# An antibody Fv against a Dyadobacter RelE/ParE family toxin

The target is a type II toxin-antitoxin system RelE/ParE family toxin from Dyadobacter.

Target sequence: MALYNILLLKTAEIELNESYEWYEKQKVGLGNNFIGAISSCLSSIAGNPYKYSKRYGYELRFAPVLVFPFIIAYRAIKDDRVIHIVSIFHTSRNPKKFFS

Starting Fv, numbered sequentially along each chain: VH: QVQLQQPGAELVKPGASVKLSCKASGYTFTKSFMHWVKQRPGRGLEWIGRIDPYDGYTKYNEKFKSKATLTVDKPSSTAYMQLSSLTSEDSAVYYCARGAFGGLYYLGYWGQGTTVTVSS VL: QAVVTQESALTTSPGETVTLTCRSSTGDDEDVYTDNWVQEKPDHLFTGLIGGFGNHMPGVPARFSGSLIGNKAALTITGAQTEDEAIYFCALQLSPHWVFGGGTKLTVL

The two are predicted to dock like this:
Amino acid sequence: MALYNILLLKTAEIELNESYEWYEKQKVGLGNNFIGAISSCLSSIAGNPYKYSKRYGYELRFAPVLVFPFIIAYRAIKDDRVIHIVSIFHTSRNPKKFFS
Amino acid sequence: QVQLQQPGAELVKPGASVKLSCKASGYTFTKSFMHWVKQRPGRGLEWIGRIDPYDGYTKYNEKFKSKATLTVDKPSSTAYMQLSSLTSEDSAVYYCARGAFGGLYYLGYWGQGTTVTVSS
Amino acid sequence: QAVVTQESALTTSPGETVTLTCRSSTGDDEDVYTDNWVQEKPDHLFTGLIGGFGNHMPGVPARFSGSLIGNKAALTITGAQTEDEAIYFCALQLSPHWVFGGGTKLTVL
């Protein structure tokens, strides 16, 4: 199966780091469990980049993270074999902000 | 254990071509990108390009597009880089590096490098 | 063209905490940025340490951590050891290119 490279945009990397720190403050090791769930979701996206339909008429796709209340917003760029991770955000946040 | 085996040195003449090899073992060859990197003293590291061993799909640093050609041989789990029209600027150490799973650890394992010396 | 900037050299002592930084010249919000750190030890021995989102390669000691401090990537070694003396490169993904910093020589005395 063709390989796709995962690239985090700056916003997604900041969000991931902040969420890791928050979970680790709640309980030692919980941040690592969170990173594991994110990594599993990213691996699933890389293995089937088009599994989730584009939403709201834009180029973004949204993958739910197992166990943790987070969603990964991403774009698949077929010609470059690259997936841009646009945001890693808590499910309580409104995804409409990505389409303004 | 993951290993990337490269020959230690190549001595070549200006204007010639050289084909550098990188034999992979200890993992499924087609499940990771293979990257190539150039190192010159005082010049740091330069990314040359990558190849998907599954289908041969390549991406190159624009600087190297006319210099380097990346290929693979799946049966032998070997990646190749051909450097053409060699000049003294091509004298360097060249590494292959395995891309991480899903892009997460993209340069996790490195070969020991091949030193290419272009000399008349 | 993006330039990745790192300290040229840092000196620390065993047991100290040291932080290496990595910054792109562009600073754009749409820059693709992956916090990747690679260690070079003598005789061209390269080992990946940190991948995207701070993940360790297998076998990387827990004292190594990747983070963001402001708009810079950072590699922190908490409780440095003499074996950590090496050159550390950060790598930034700018689709379709990868750009390496110039490397930081860490001395542990």

Every structure and every effect on binding described here comes from computational prediction, not measurement.

## CDR-H2 and the surrounding loops

The first candidate combines VH D52Y in CDR-H2 with VL E30V in CDR-L1. The starting design has no reliable pose, so neither acidic residue has known partners. Predicted binding is weaker. The placement stays uncertain, leaving the loss unexplained, and the start remains the working design.

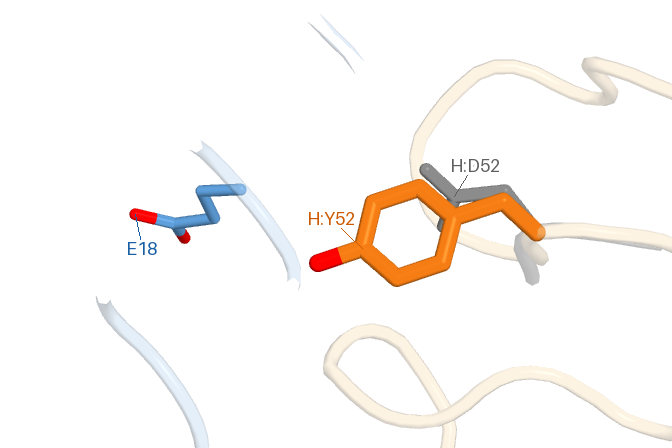
VH D52Y near target E18, with the old binder overlaid on the new pose (old side chain gray, new orange, target residues blue). The close-ups each come from a single predicted structure, whose polar contacts are dashed; the text goes by what most predictions agree on, which may be fewer bonds.

VH L104M exchanges a CDR-H3 leucine, its contacts also unknown, for flexible methionine. Predicted binding is essentially unchanged. No dependable pose emerges, and leucine stays.

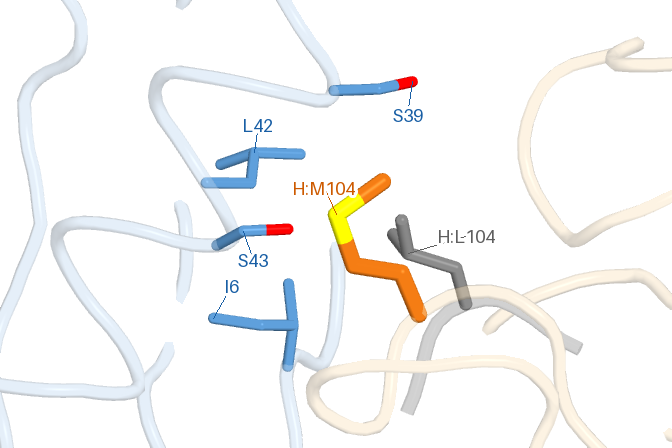
VH L104M beside target I6, S39, L42 and S43.

VH Y57L/VL T34S removes an aromatic ring from CDR-H2 and a methyl group from CDR-L1, neither with assignable contacts. The pair weakens predicted binding and is dropped. With the complex still unresolved, neither mutation can be singled out.

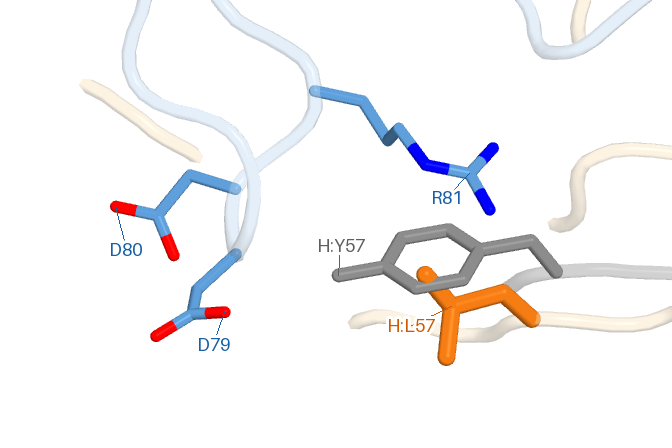
VH Y57L beside target D79, D80 and R81.

VL V32L lengthens a CDR-L1 side chain that has no established partner. Predicted binding holds about level. The leucine grazes target L8 and L9, probably too lightly to matter, and is not kept.

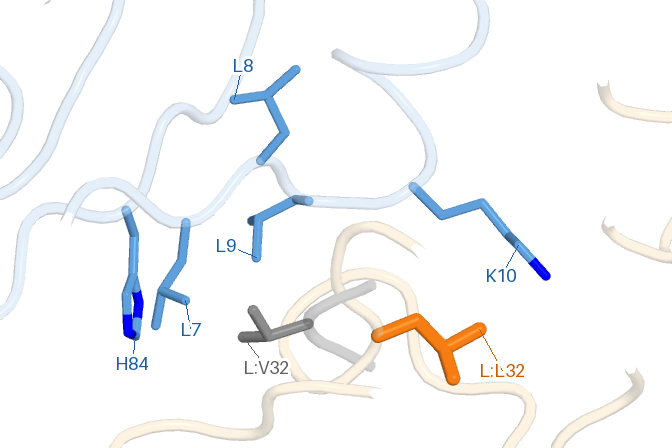
VL V32L beside target L7, L8, L9, K10 and H84.

VH F33V shrinks a CDR-H1 phenylalanine whose position against the target is undetermined. Predicted binding is weaker, so phenylalanine stays. Valine offers less packing surface, but no trustworthy pose supports that explanation.

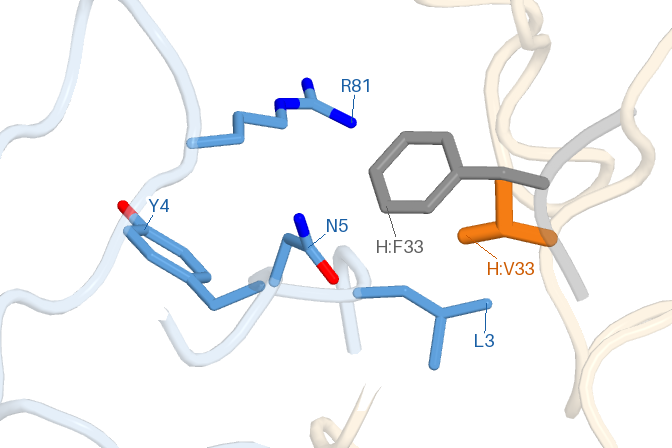
VH F33V beside target L3, Y4, N5 and R81.

VH Y54F/K59Y takes a hydroxyl and a positive charge from CDR-H2, again at positions without defined contacts. This candidate has weaker predicted binding and is set aside. Its pose is too uncertain to show why.

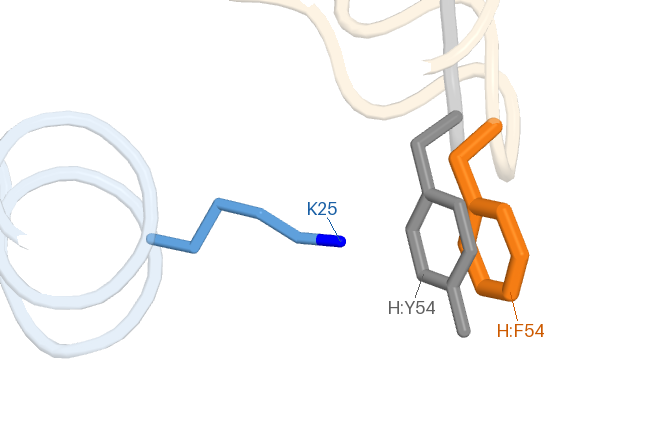
VH Y54F near target K25, with the old binder overlaid on the new pose.

## CDR-L3 and the middle of CDR-H3

VL P96A replaces a CDR-L3 proline with no known target contact. Predicted binding is stronger, and this becomes the working design. The Fv now has a credible pose, with the alanine against target D80. Removing proline's backbone constraint may let the loop settle there.

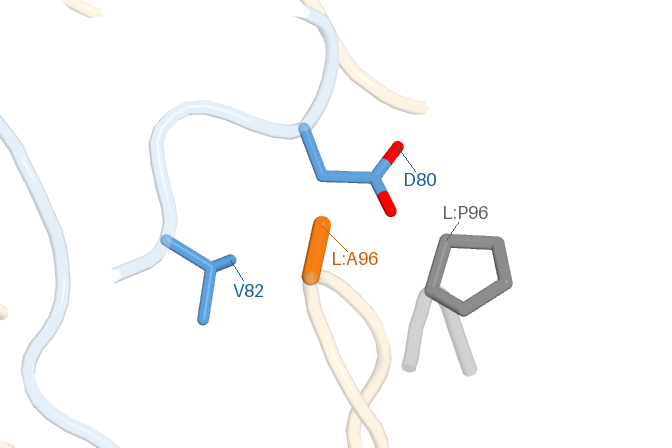
VL P96A beside target D80 and V82.

VH G103L adds a side chain to a CDR-H3 glycine that only brushes target Y4, N5, I6, S43 and A46. The mutation strengthens predicted binding and is carried forward. Leucine rests against target helix residues L42 and S43, probably burying surface that glycine leaves uncovered.

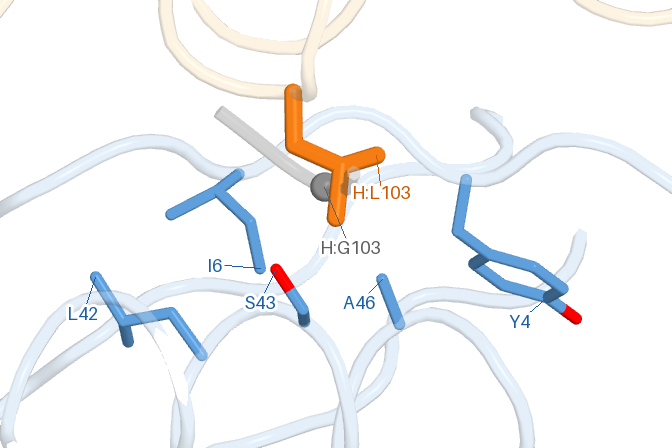
VH G103L beside target Y4, I6, L42, S43 and A46.

## CDR-L1 and the flanks of CDR-H3

VL E30D shortens a glutamate that makes no persistent target contact. Predicted binding barely moves, and glutamate stays. Aspartate finds no steady partner either, while VH L103 trades target S43 for S39, apparently an even exchange.

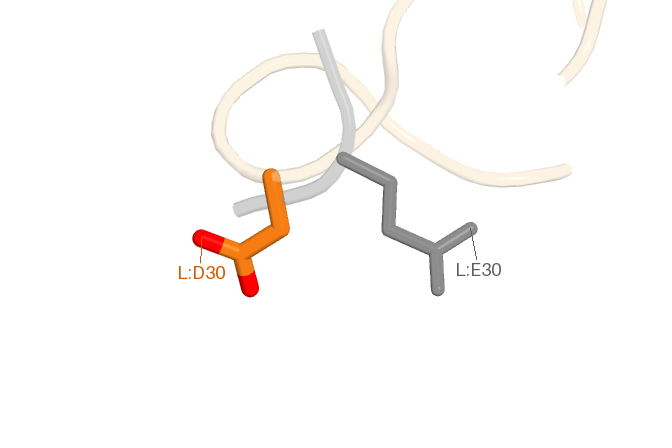
VL E30D, with no target residue close enough to draw.

VH A100Y/Y106M alters both flanks of CDR-H3. VH A100 lightly touches target N5, and VH Y106 hydrogen-bonds to the backbone of target I6. Predicted binding is much weaker, and the pair is discarded. The pose is no longer reliable. Methionine cannot replace tyrosine's hydrogen bond, and a ring at position 100 may crowd the loop, so either could be responsible.

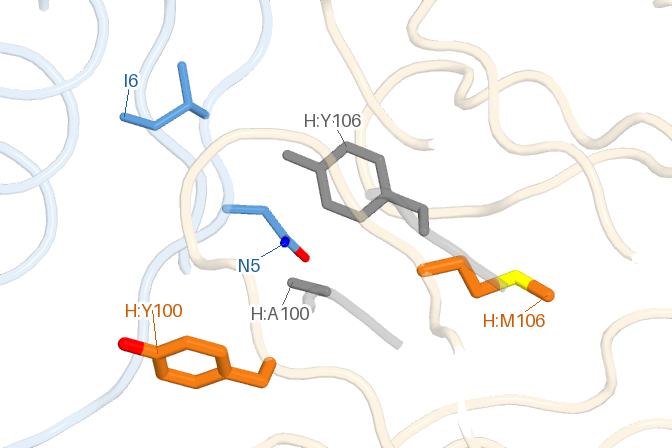
VH A100Y/Y106M beside target N5 and I6.

VH G99D puts a carboxylate on a CDR-H3 glycine with no lasting target contact. Predicted binding is stronger, and the mutation joins the working design. Aspartate hydrogen-bonds to target N5, whose amide suits an acceptor, and VH F33 gains packing against target Y4. Both probably help secure this stretch of the target.

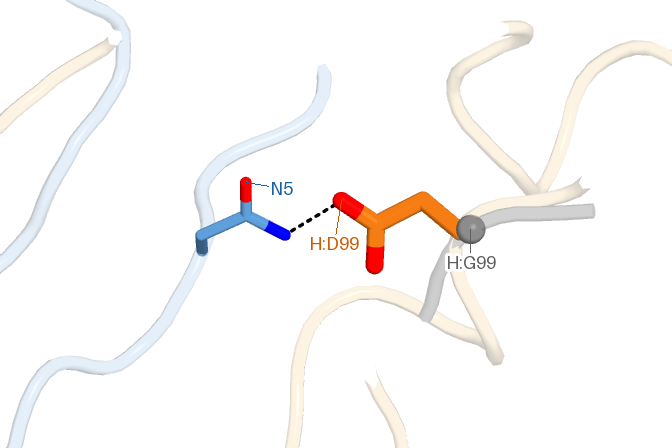
VH G99D beside target N5.

VL E30D returns in this background, where the glutamate skims target L9, K10 and T11. Predicted binding is about the same, so glutamate is retained. Aspartate still skims target L9 and K10, and such faint contacts seem indifferent to side-chain length.

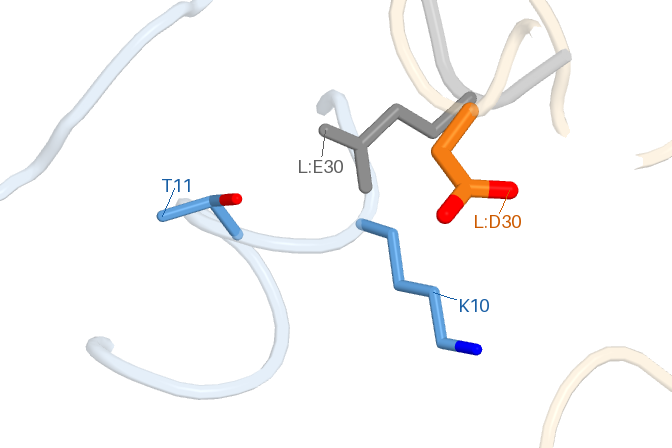
VL E30D beside target K10 and T11.

## Around target D80 and the N-terminal segment

VH K59G/Y106D changes two interface residues. VH K59 forms a salt bridge with target D80, while VH Y106 lies against target N5 and hydrogen-bonds to the I6 backbone. Predicted binding becomes far weaker, and neither mutation is kept. The Fv loses its defined placement. Glycine cannot form the salt bridge and aspartate lacks tyrosine's reach and ring, but their effects cannot be separated.

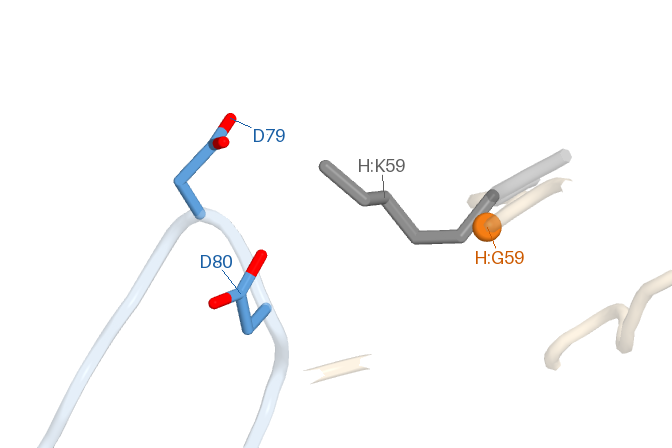
VH K59G near target D79 and D80, with the variant overlaid on the earlier design's pose.

VL V32G/T34S trims two CDR-L1 residues. The valine just reaches target L9, and the threonine has no consistent target contact. Together they give stronger predicted binding and enter the working design. Glycine lies loosely beside target L7, L8 and K10, serine has no steady partner, and VL Y33 between them now packs against target E13. Smaller neighbours may help that ring approach the helix, though neither mutation is tested alone.

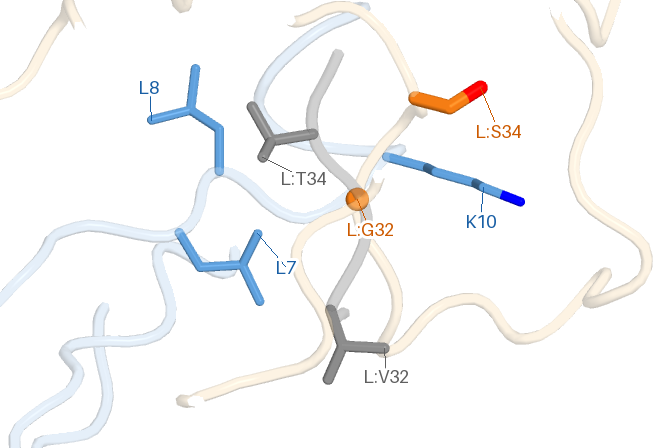
VL V32G/T34S near target L7, L8 and K10, with the old binder overlaid on the new pose.

VH F33M/Y106W replaces two aromatic residues. VH F33 covers target L3, Y4 and N5, and VH Y106 retains its N5 packing and I6 backbone hydrogen bond. Predicted binding is weaker, so the working design stands. Methionine keeps only target L3, and tryptophan makes no stable contact. A new hydrogen bond from VH K59 to the target D79 backbone apparently fails to offset these losses.

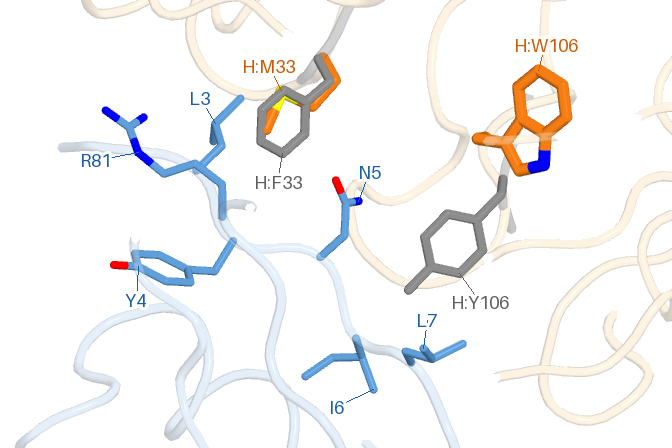
VH F33M/Y106W beside target L3, Y4, N5, I6, L7 and R81.

## The resulting interface

The best design carries VH G99D/G103L and VL V32G/T34S/P96A. Its predicted binding is far stronger than the start's, and its modelled interface is moderately confident.

Final sequences: VH: QVQLQQPGAELVKPGASVKLSCKASGYTFTKSFMHWVKQRPGRGLEWIGRIDPYDGYTKYNEKFKSKATLTVDKPSSTAYMQLSSLTSEDSAVYYCARDAFGLLYYLGYWGQGTTVTVSS VL: QAVVTQESALTTSPGETVTLTCRSSTGDDEDGYSDNWVQEKPDHLFTGLIGGFGNHMPGVPARFSGSLIGNKAALTITGAQTEDEAIYFCALQLSAHWVFGGGTKLTVL

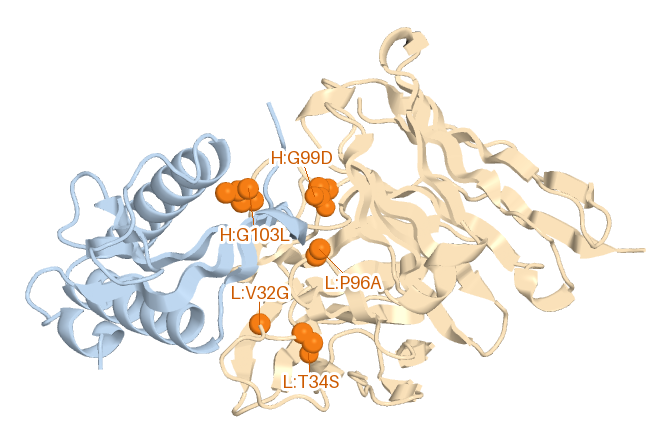
The final complex, with the target pale blue, the binder pale orange and side chains that differ from the start as orange spheres.

## What the predictions favor

Along target L3 to I6, the predictions favor phenylalanine at VH 33 for packing, aspartate at VH 99 to bond with N5, and tyrosine at VH 106 to reach the I6 backbone. The neighbouring hydrophobic surface suits leucine at VH 103, against target I6, L42, S43 and A46. VL F53, never varied, covers target L8, L16, I35, I38 and L42.

Around target D79 to R81, the model pairs opposite charges: VH K59 with D80, and VH D52 and D55 with R81. VH R50, VH Y57 and VL S95 add hydrogen bonds, and alanine is preferred to proline at VL 96.

Near target K10 and E13, small residues flanking VL Y33 are favored as a pair. VL E30 forms a salt bridge with target R75 in the final model, although aspartate does about as well in earlier backgrounds. VL D35 sits close to the like-charged target E13, a possible liability that remains untested.

The predictions argue against shrinking VH F33, replacing VH Y106, or stripping CDR-H2 of its charges and tyrosines. Apart from VH F33V, those cautions rest on paired mutations, and the CDR-H2 evidence comes mostly from uncertain poses.